Scientist: The target is a MarR family transcriptional regulator from unclassified Candidatus Bathyarchaeota: MHVIMTYGKDSFDRKLPEDFSLLCMLSNLGVTSRETALSSEEIAERIHLQTDSIARLITKLIDKGLVASIEVENIEKFYVTLDGVRRVLTLYS

The starting antibody Fv, with its heavy chain (HC) and light chain (LC) each numbered sequentially, is: VH: EVQLVESGGVVVQPGGSLRLSCAASGFTFSKSGMSWVRQAPGKGLEWVSLIRARLYFTYYADSVKGRFTISRDNSKNSLYLQMSSLRAEDTALYYCASDNYNGERPYFNVLQVWGKGTTVTVSS VL: DIQMTQSPSSLSASVGDRVTITCQASQVIVIDLNWYQQKPGKAPKLLIYDASKLHTGVPSRFSGSGSGTDFTFTISSLQPEDIATYYCQQYLEDVWTFGPGTKVDIK

Colleague: The complexes and their binding outcomes are all computed, not measured.

Scientist: The first mutant combines HC R52->H in CDR-H2, LC D32->Y in CDR-L1 and LC K53->Y in CDR-L2. The starting design, our reference, has no reliable pose, so the old contacts are unknown. Is this a predicted gain, loss or neutral change for binding?

Colleague: A loss. Three charged side chains give way to rings, but no dependable pose emerges to show why that is worse.

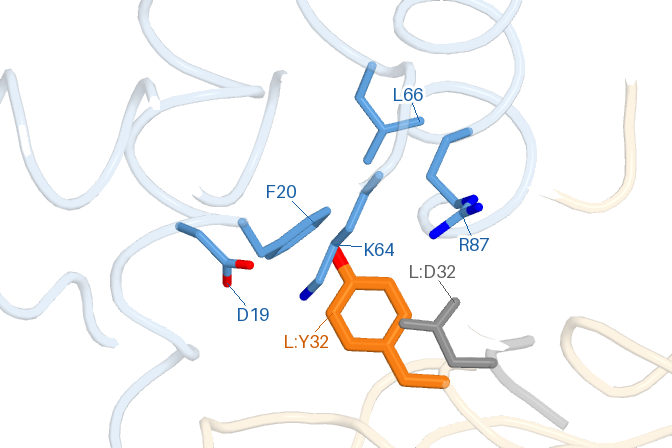
LC D32->Y is shown with the old side chain gray, the new one orange, and target D19, F20, K64, L66 and R87 blue. Each close-up shows one of several predicted models, with close polar atoms joined by dashes; some don't hold up in repeat predictions, and the text doesn't count them.

Scientist: Where does HC L55->Q, a lone replacement in CDR-H2, land relative to the reference?

Colleague: Below it, in the prediction. Glutamine puts a polar amide where leucine offers only hydrocarbon, but with neither design clearly placed on the target, the cause stays open.

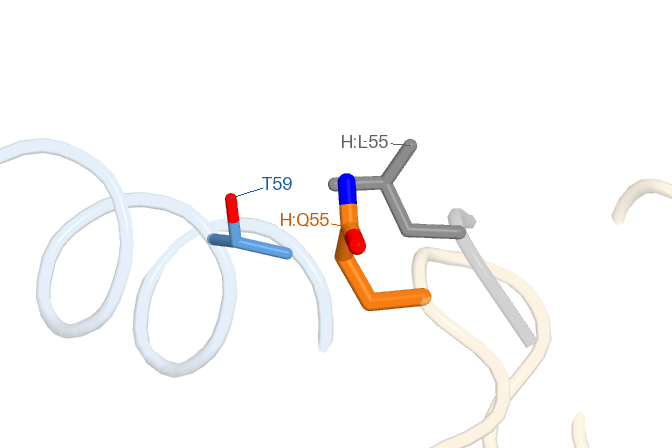
HC L55->Q is shown with target T59.

Scientist: Is HC R54->E and Y59->W in CDR-H2, with LC Y91->P in CDR-L3, predicted to be an improvement?

Colleague: No, a step backward. The mutant reverses a charge, enlarges a ring and constrains a loop backbone with proline. Any of these could matter, and the pose remains uncertain.

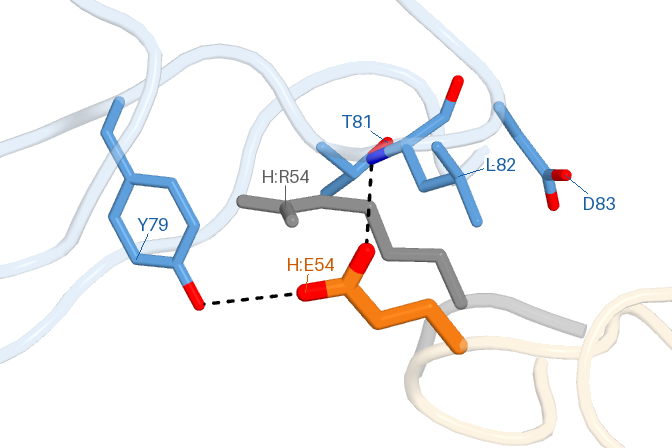
HC R54->E appears with target Y79, T81, L82 and D83, the old binder laid onto the new pose.

Scientist: Would HC R54->Y and Y59->I, plus HC N109->D in CDR-H3, help or hurt the modelled interaction?

Colleague: Hurt. Removing arginine and adding aspartate makes the loops more negative, though there are no trustworthy contacts to connect that with the result.

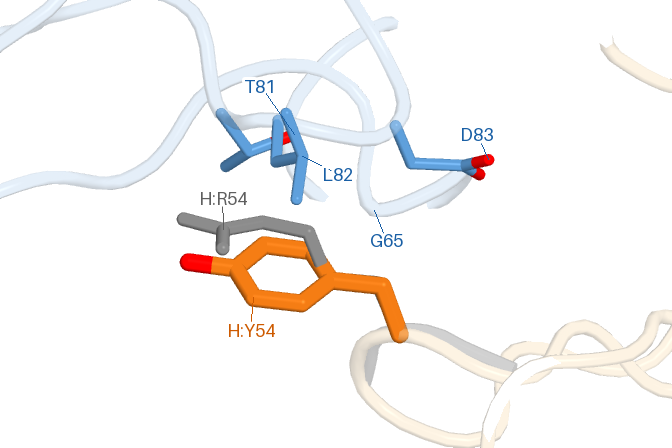
HC R54->Y appears with target G65, T81, L82 and D83, the old binder laid onto the new pose.

Scientist: Take HC R52->W, HC F108->L in CDR-H3 and LC D94->S in CDR-L3. Gain, loss or neutral for predicted binding?

Colleague: Loss. Two charges disappear, and one loop gains an aromatic ring while another loses one. The binder still has no settled position from which to judge them.

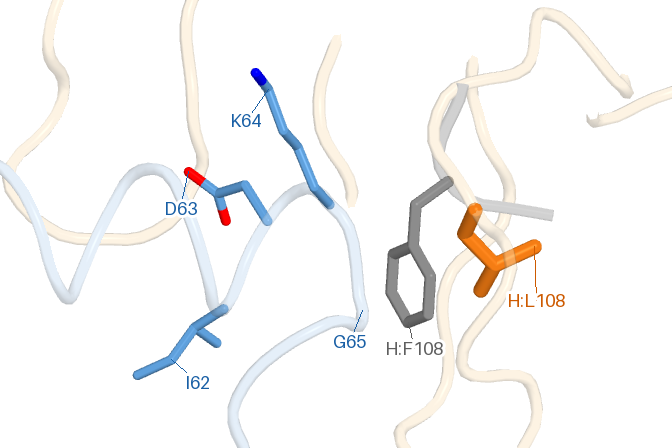
HC F108->L is shown with target I62, D63, K64 and G65.

Scientist: Where does the prediction put HC R54->H and F57->L in CDR-H2, together with LC Q27->Y in CDR-L1?

Colleague: Below the reference. Histidine lacks arginine's reach and steady charge, and leucine lacks phenylalanine's flat face, but the modelled complex is too doubtful to single out any replacement.

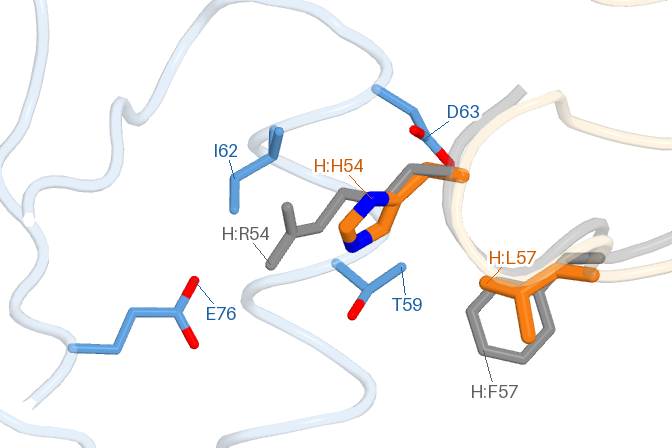
HC R54->H and F57->L are shown with target T59, I62, D63 and E76.

Scientist: Is the mutant with HC R54->Y, L55->I and F108->H expected to improve on the reference?

Colleague: No, it is a step backward. Leucine to isoleucine is conservative, while the others alter charge or polarity. Without a credible pose, their effects cannot be explained.

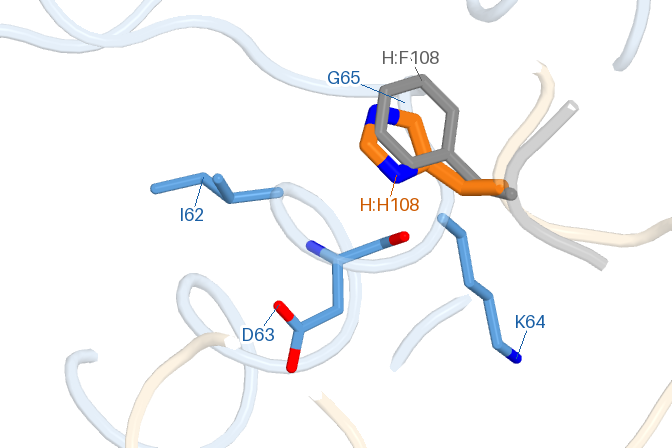
HC F108->H is shown with target I62, D63, K64 and G65.

Scientist: Would HC F108->Y, LC D50->A in CDR-L2 and LC L92->W in CDR-L3 help or hurt?

Colleague: Hurt, according to the prediction. Two side chains grow and an acid is removed, and how the binder meets the target stays unresolved.

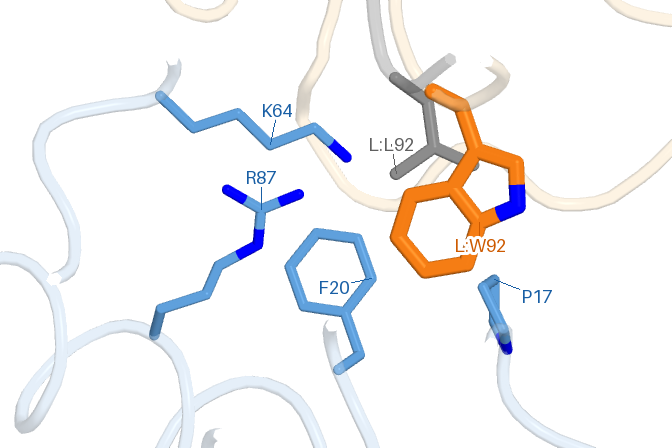
LC L92->W is shown with target P17, F20, K64 and R87.

Scientist: How would you label HC R52->G and R54->D with LC D94->R: gain, loss or neutral?

Colleague: A predicted loss. CDR-H2 becomes more negative and CDR-L3 more positive, again with no reliable contacts to interpret. The starting design remains the reference.

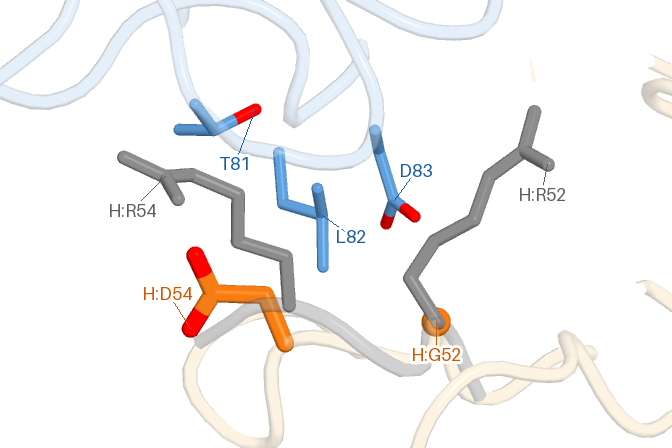
HC R54->D and R52->G appear with target T81, L82 and D83, the old binder laid onto the new pose.

Scientist: LC L92->V shortens a CDR-L3 side chain whose contacts are unknown. Where does it land relative to the reference?

Colleague: Far above it, and the predicted pose is now well defined. LC V92 rests against target P17, and its backbone hydrogen-bonds to target K60 and K64. Compact, beta-branched valine may let the loop backbone approach those lysines where leucine does not. This mutant becomes the reference.

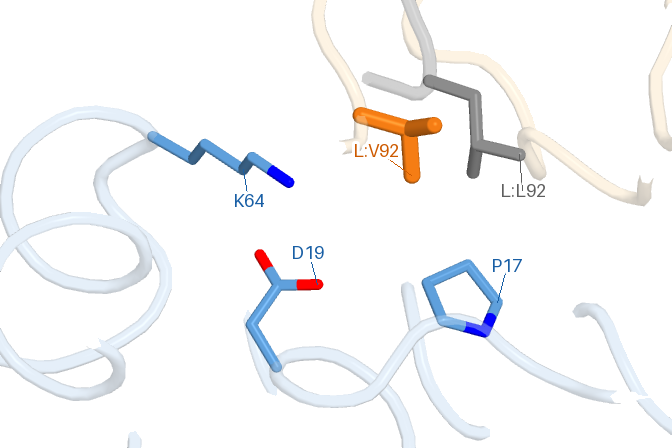
LC L92->V is shown with target P17, D19 and K64.

Scientist: LC V92->Y puts a ring at that position, where valine touches target P17 and the backbone meets both lysines. Is it a predicted improvement?

Colleague: No, a large step backward, and the pose becomes uncertain again. Taken with leucine, this suggests that bulky hydrophobic or aromatic side chains fit poorly here. Valine stays.

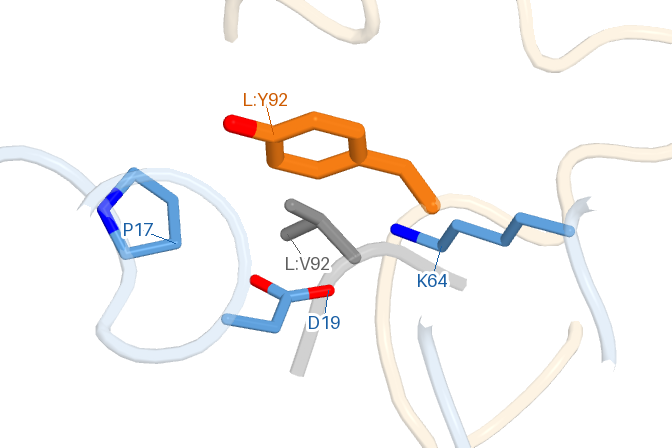
LC V92->Y is shown with target P17, D19 and K64.

Scientist: Next come HC F108->R, LC V30->Y in CDR-L1 and LC E93->D in CDR-L3. The phenylalanine lies against target D63, and the valine against target Y7, P17, F20 and R87. The glutamate pairs with target K60 but sits near target E18. Would these help or hurt?

Colleague: Help greatly, in the prediction, so all three enter the reference. HC R108 still lies against target D63 and adds a salt bridge and a backbone-to-backbone hydrogen bond with it. LC Y30 covers target P17, F20 and L91. LC D93 keeps the bridge to target K60 without the close approach to E18.

Elsewhere, HC R52, R54 and Y107 gain packing against target T59, F78 and K64, respectively, while LC V28 leaves target Y7 and R14, and LC V92 leaves target P17. Better charge matching and a ring on a hydrophobic patch are plausible reasons, but no single replacement can take the credit.

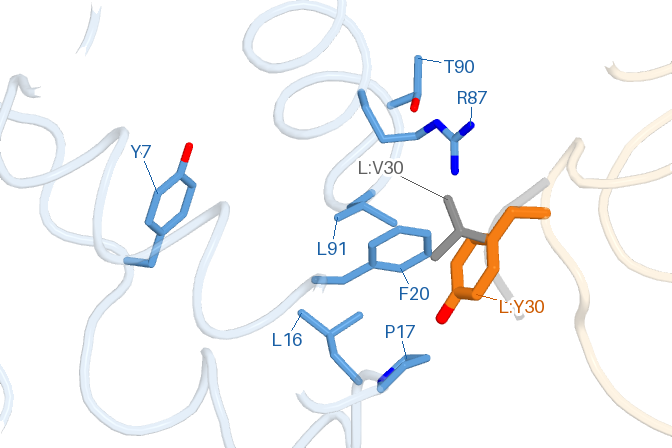
LC V30->Y is shown with target Y7, L16, P17, F20, R87, T90 and L91.

Scientist: Consider HC R52->T, HC R54->Y and LC V92->D. HC R52 touches target T59 and forms a salt bridge with D63. HC R54 lies along target T59, I62 and F78, hydrogen-bonding to T59 and pairing with E76. The LC V92 backbone bonds to target K64. Gain, loss or neutral?

Colleague: A large predicted loss. HC T52 retains only target T59. HC Y54 preserves the packing and hydrogen-bonds to target E76, but both arginine salt bridges are gone. LC D92 keeps the backbone bond, while LC Y30 shifts from target P17, F20 and L91 to R87. Lost charge pairs and lost hydrophobic packing probably both contribute.

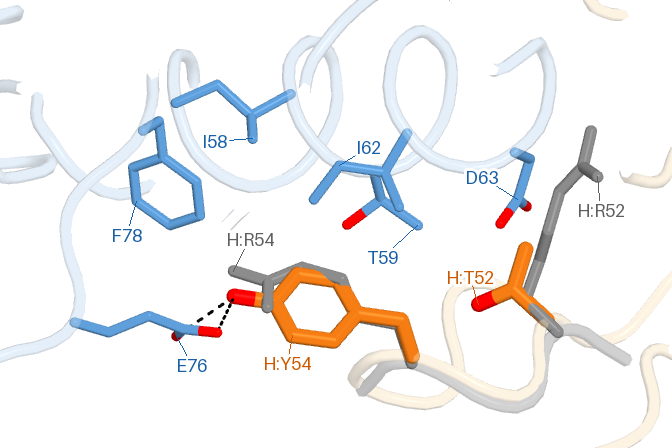
HC R54->Y and R52->T are shown with target I58, T59, I62, D63, E76 and F78.

Scientist: LC Y30 covers that hydrophobic patch, LC D32 forms salt bridges with target K64 and R87, and LC D93 forms one with target K60. Where does a mutant with LC Y30->D, D32->E and D93->N land?

Colleague: Below the reference, as modelled. LC D30 trades the patch for contact with target Y7 and a salt bridge to R87. LC E32 keeps both bridges, but LC N93 has no lasting partner. New packing by HC R52 on target K60, and by LC V28 on target M5 and Y7, apparently fails to offset the lost ring and charge pair, though the replacements cannot be separated.

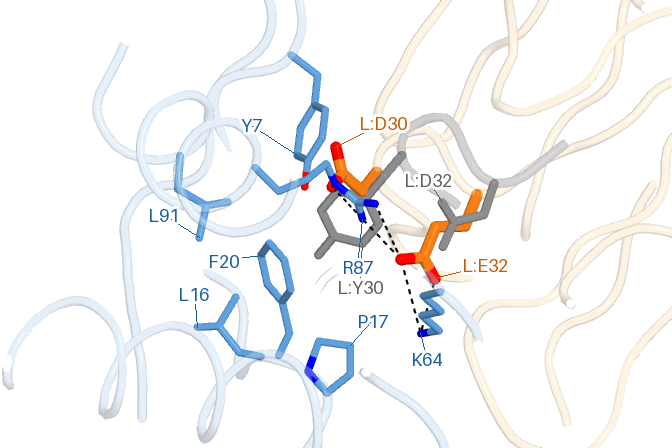
LC Y30->D and D32->E are shown with target Y7, L16, P17, F20, K64, R87 and L91.

Scientist: In the reference, LC V92 meets the target only through its backbone bond to K64. Is LC V92->E predicted to be an improvement?

Colleague: No, a step backward. The backbone now bonds to target K60 as well as K64, but the new carboxylate sits near target D19. LC Y30 exchanges target P17 for R87, LC I31 loses target R87, and HC Y107 loses its hydrogen bond to target D83. Repulsion between the acids may be nudging the wider interface out of place.

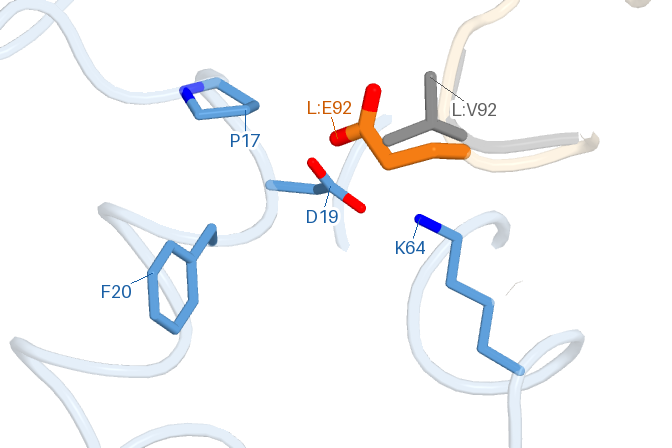
LC V92->E is shown with target P17, D19, F20 and K64.

Scientist: HC R54 pairs with target E76, HC R108 with target D63, and LC D32 with target K64 and R87. Would HC R54->Q, HC R108->F and LC D32->Q help or hurt?

Colleague: Hurt badly, in the prediction, and no reliable pose survives. Removing salt bridges from three loops at once is the likely cause. An earlier reference holds a clear pose with HC F108, so that reversion alone may not explain it.

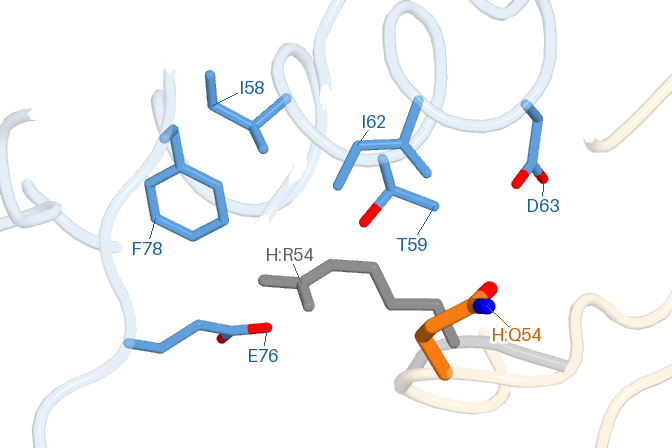
HC R54->Q appears with target I58, T59, I62, D63, E76 and F78, the mutant laid onto the earlier design's pose.

Scientist: HC N109 hydrogen-bonds to the backbone of target D63. Is HC N109->D by itself a gain, a loss or neutral?

Colleague: A loss in predicted binding. HC D109 touches target D63 and makes a backbone-to-backbone bond with it, but brings two negative charges together. HC R105 also moves away from target D83 and R86, losing its salt bridge, and HC Y107 leaves target G65. Since the side chain's shape hardly changes, the likely trouble is swapping a neutral hydrogen-bond donor for an acid.

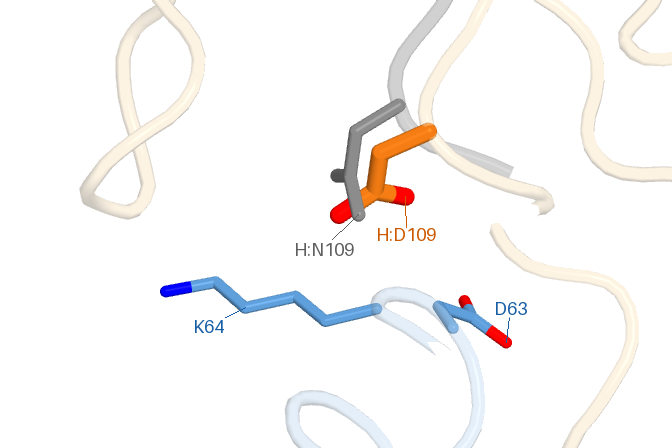
HC N109->D is shown with target D63 and K64.

Scientist: HC R105 in CDR-H3 forms that bridge with target D83, but also sits near the positive target R86. Where does HC R105->S land?

Colleague: Below the reference, by prediction. Serine makes no consistent contact, and HC R52 loses its packing against target T59. The salt bridge seems to be worth more than relief from the neighboring positive charge.

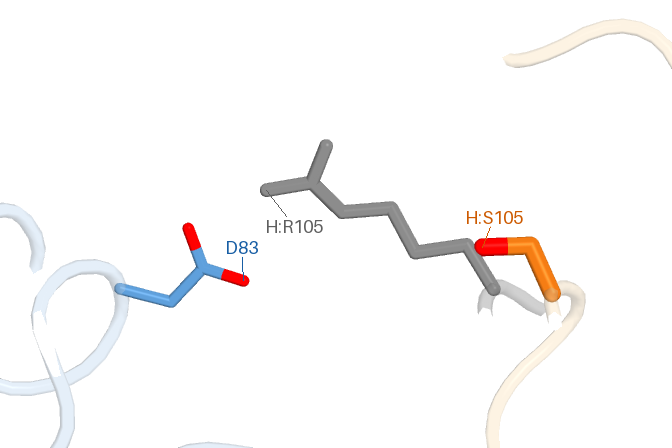
HC R105->S is shown with target D83.

Scientist: Which design is best overall?

Colleague: The one carrying LC L92->V together with HC F108->R, LC V30->Y and LC E93->D. It has a confidently modelled interface and is predicted to be far better than the start. Its sequence is: VH: EVQLVESGGVVVQPGGSLRLSCAASGFTFSKSGMSWVRQAPGKGLEWVSLIRARLYFTYYADSVKGRFTISRDNSKNSLYLQMSSLRAEDTALYYCASDNYNGERPYRNVLQVWGKGTTVTVSS VL: DIQMTQSPSSLSASVGDRVTITCQASQVIYIDLNWYQQKPGKAPKLLIYDASKLHTGVPSRFSGSGSGTDFTFTISSLQPEDIATYYCQQYVDDVWTFGPGTKVDIK

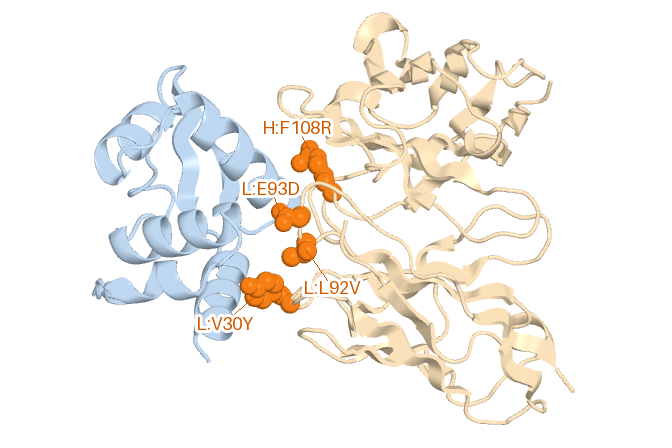
The whole final complex is shown with the target pale blue, the binder pale orange and side chains that differ from the start as orange spheres.

Scientist: What does this target want from a binder?

Colleague: The predictions favor positive heavy-chain residues facing the target's acids: HC R52 and R108 at target D63, HC R54 at target E76, and HC R105 at target D83. On the light chain they favor the reverse, with LC D32 at target K64 and R87, and LC D93 and D94 at target K60. Of these, only HC R105 is tested alone; the rest are inferred from contacts and combined replacements.

The favored design also places aromatic LC Y30 on target P17, F20 and L91, HC F57 on target A55, R56 and T59, and HC Y107 and LC Y91 against target K64. Single replacements support a neutral amide at HC 109 and compact valine at LC 92, whose backbone reaches target K64.

The predictions argue against bulky hydrophobic or aromatic residues at LC 92, against acids at LC 92 or HC 109, near target D19 and D63 respectively, and against stripping away the salt bridges that span the interface.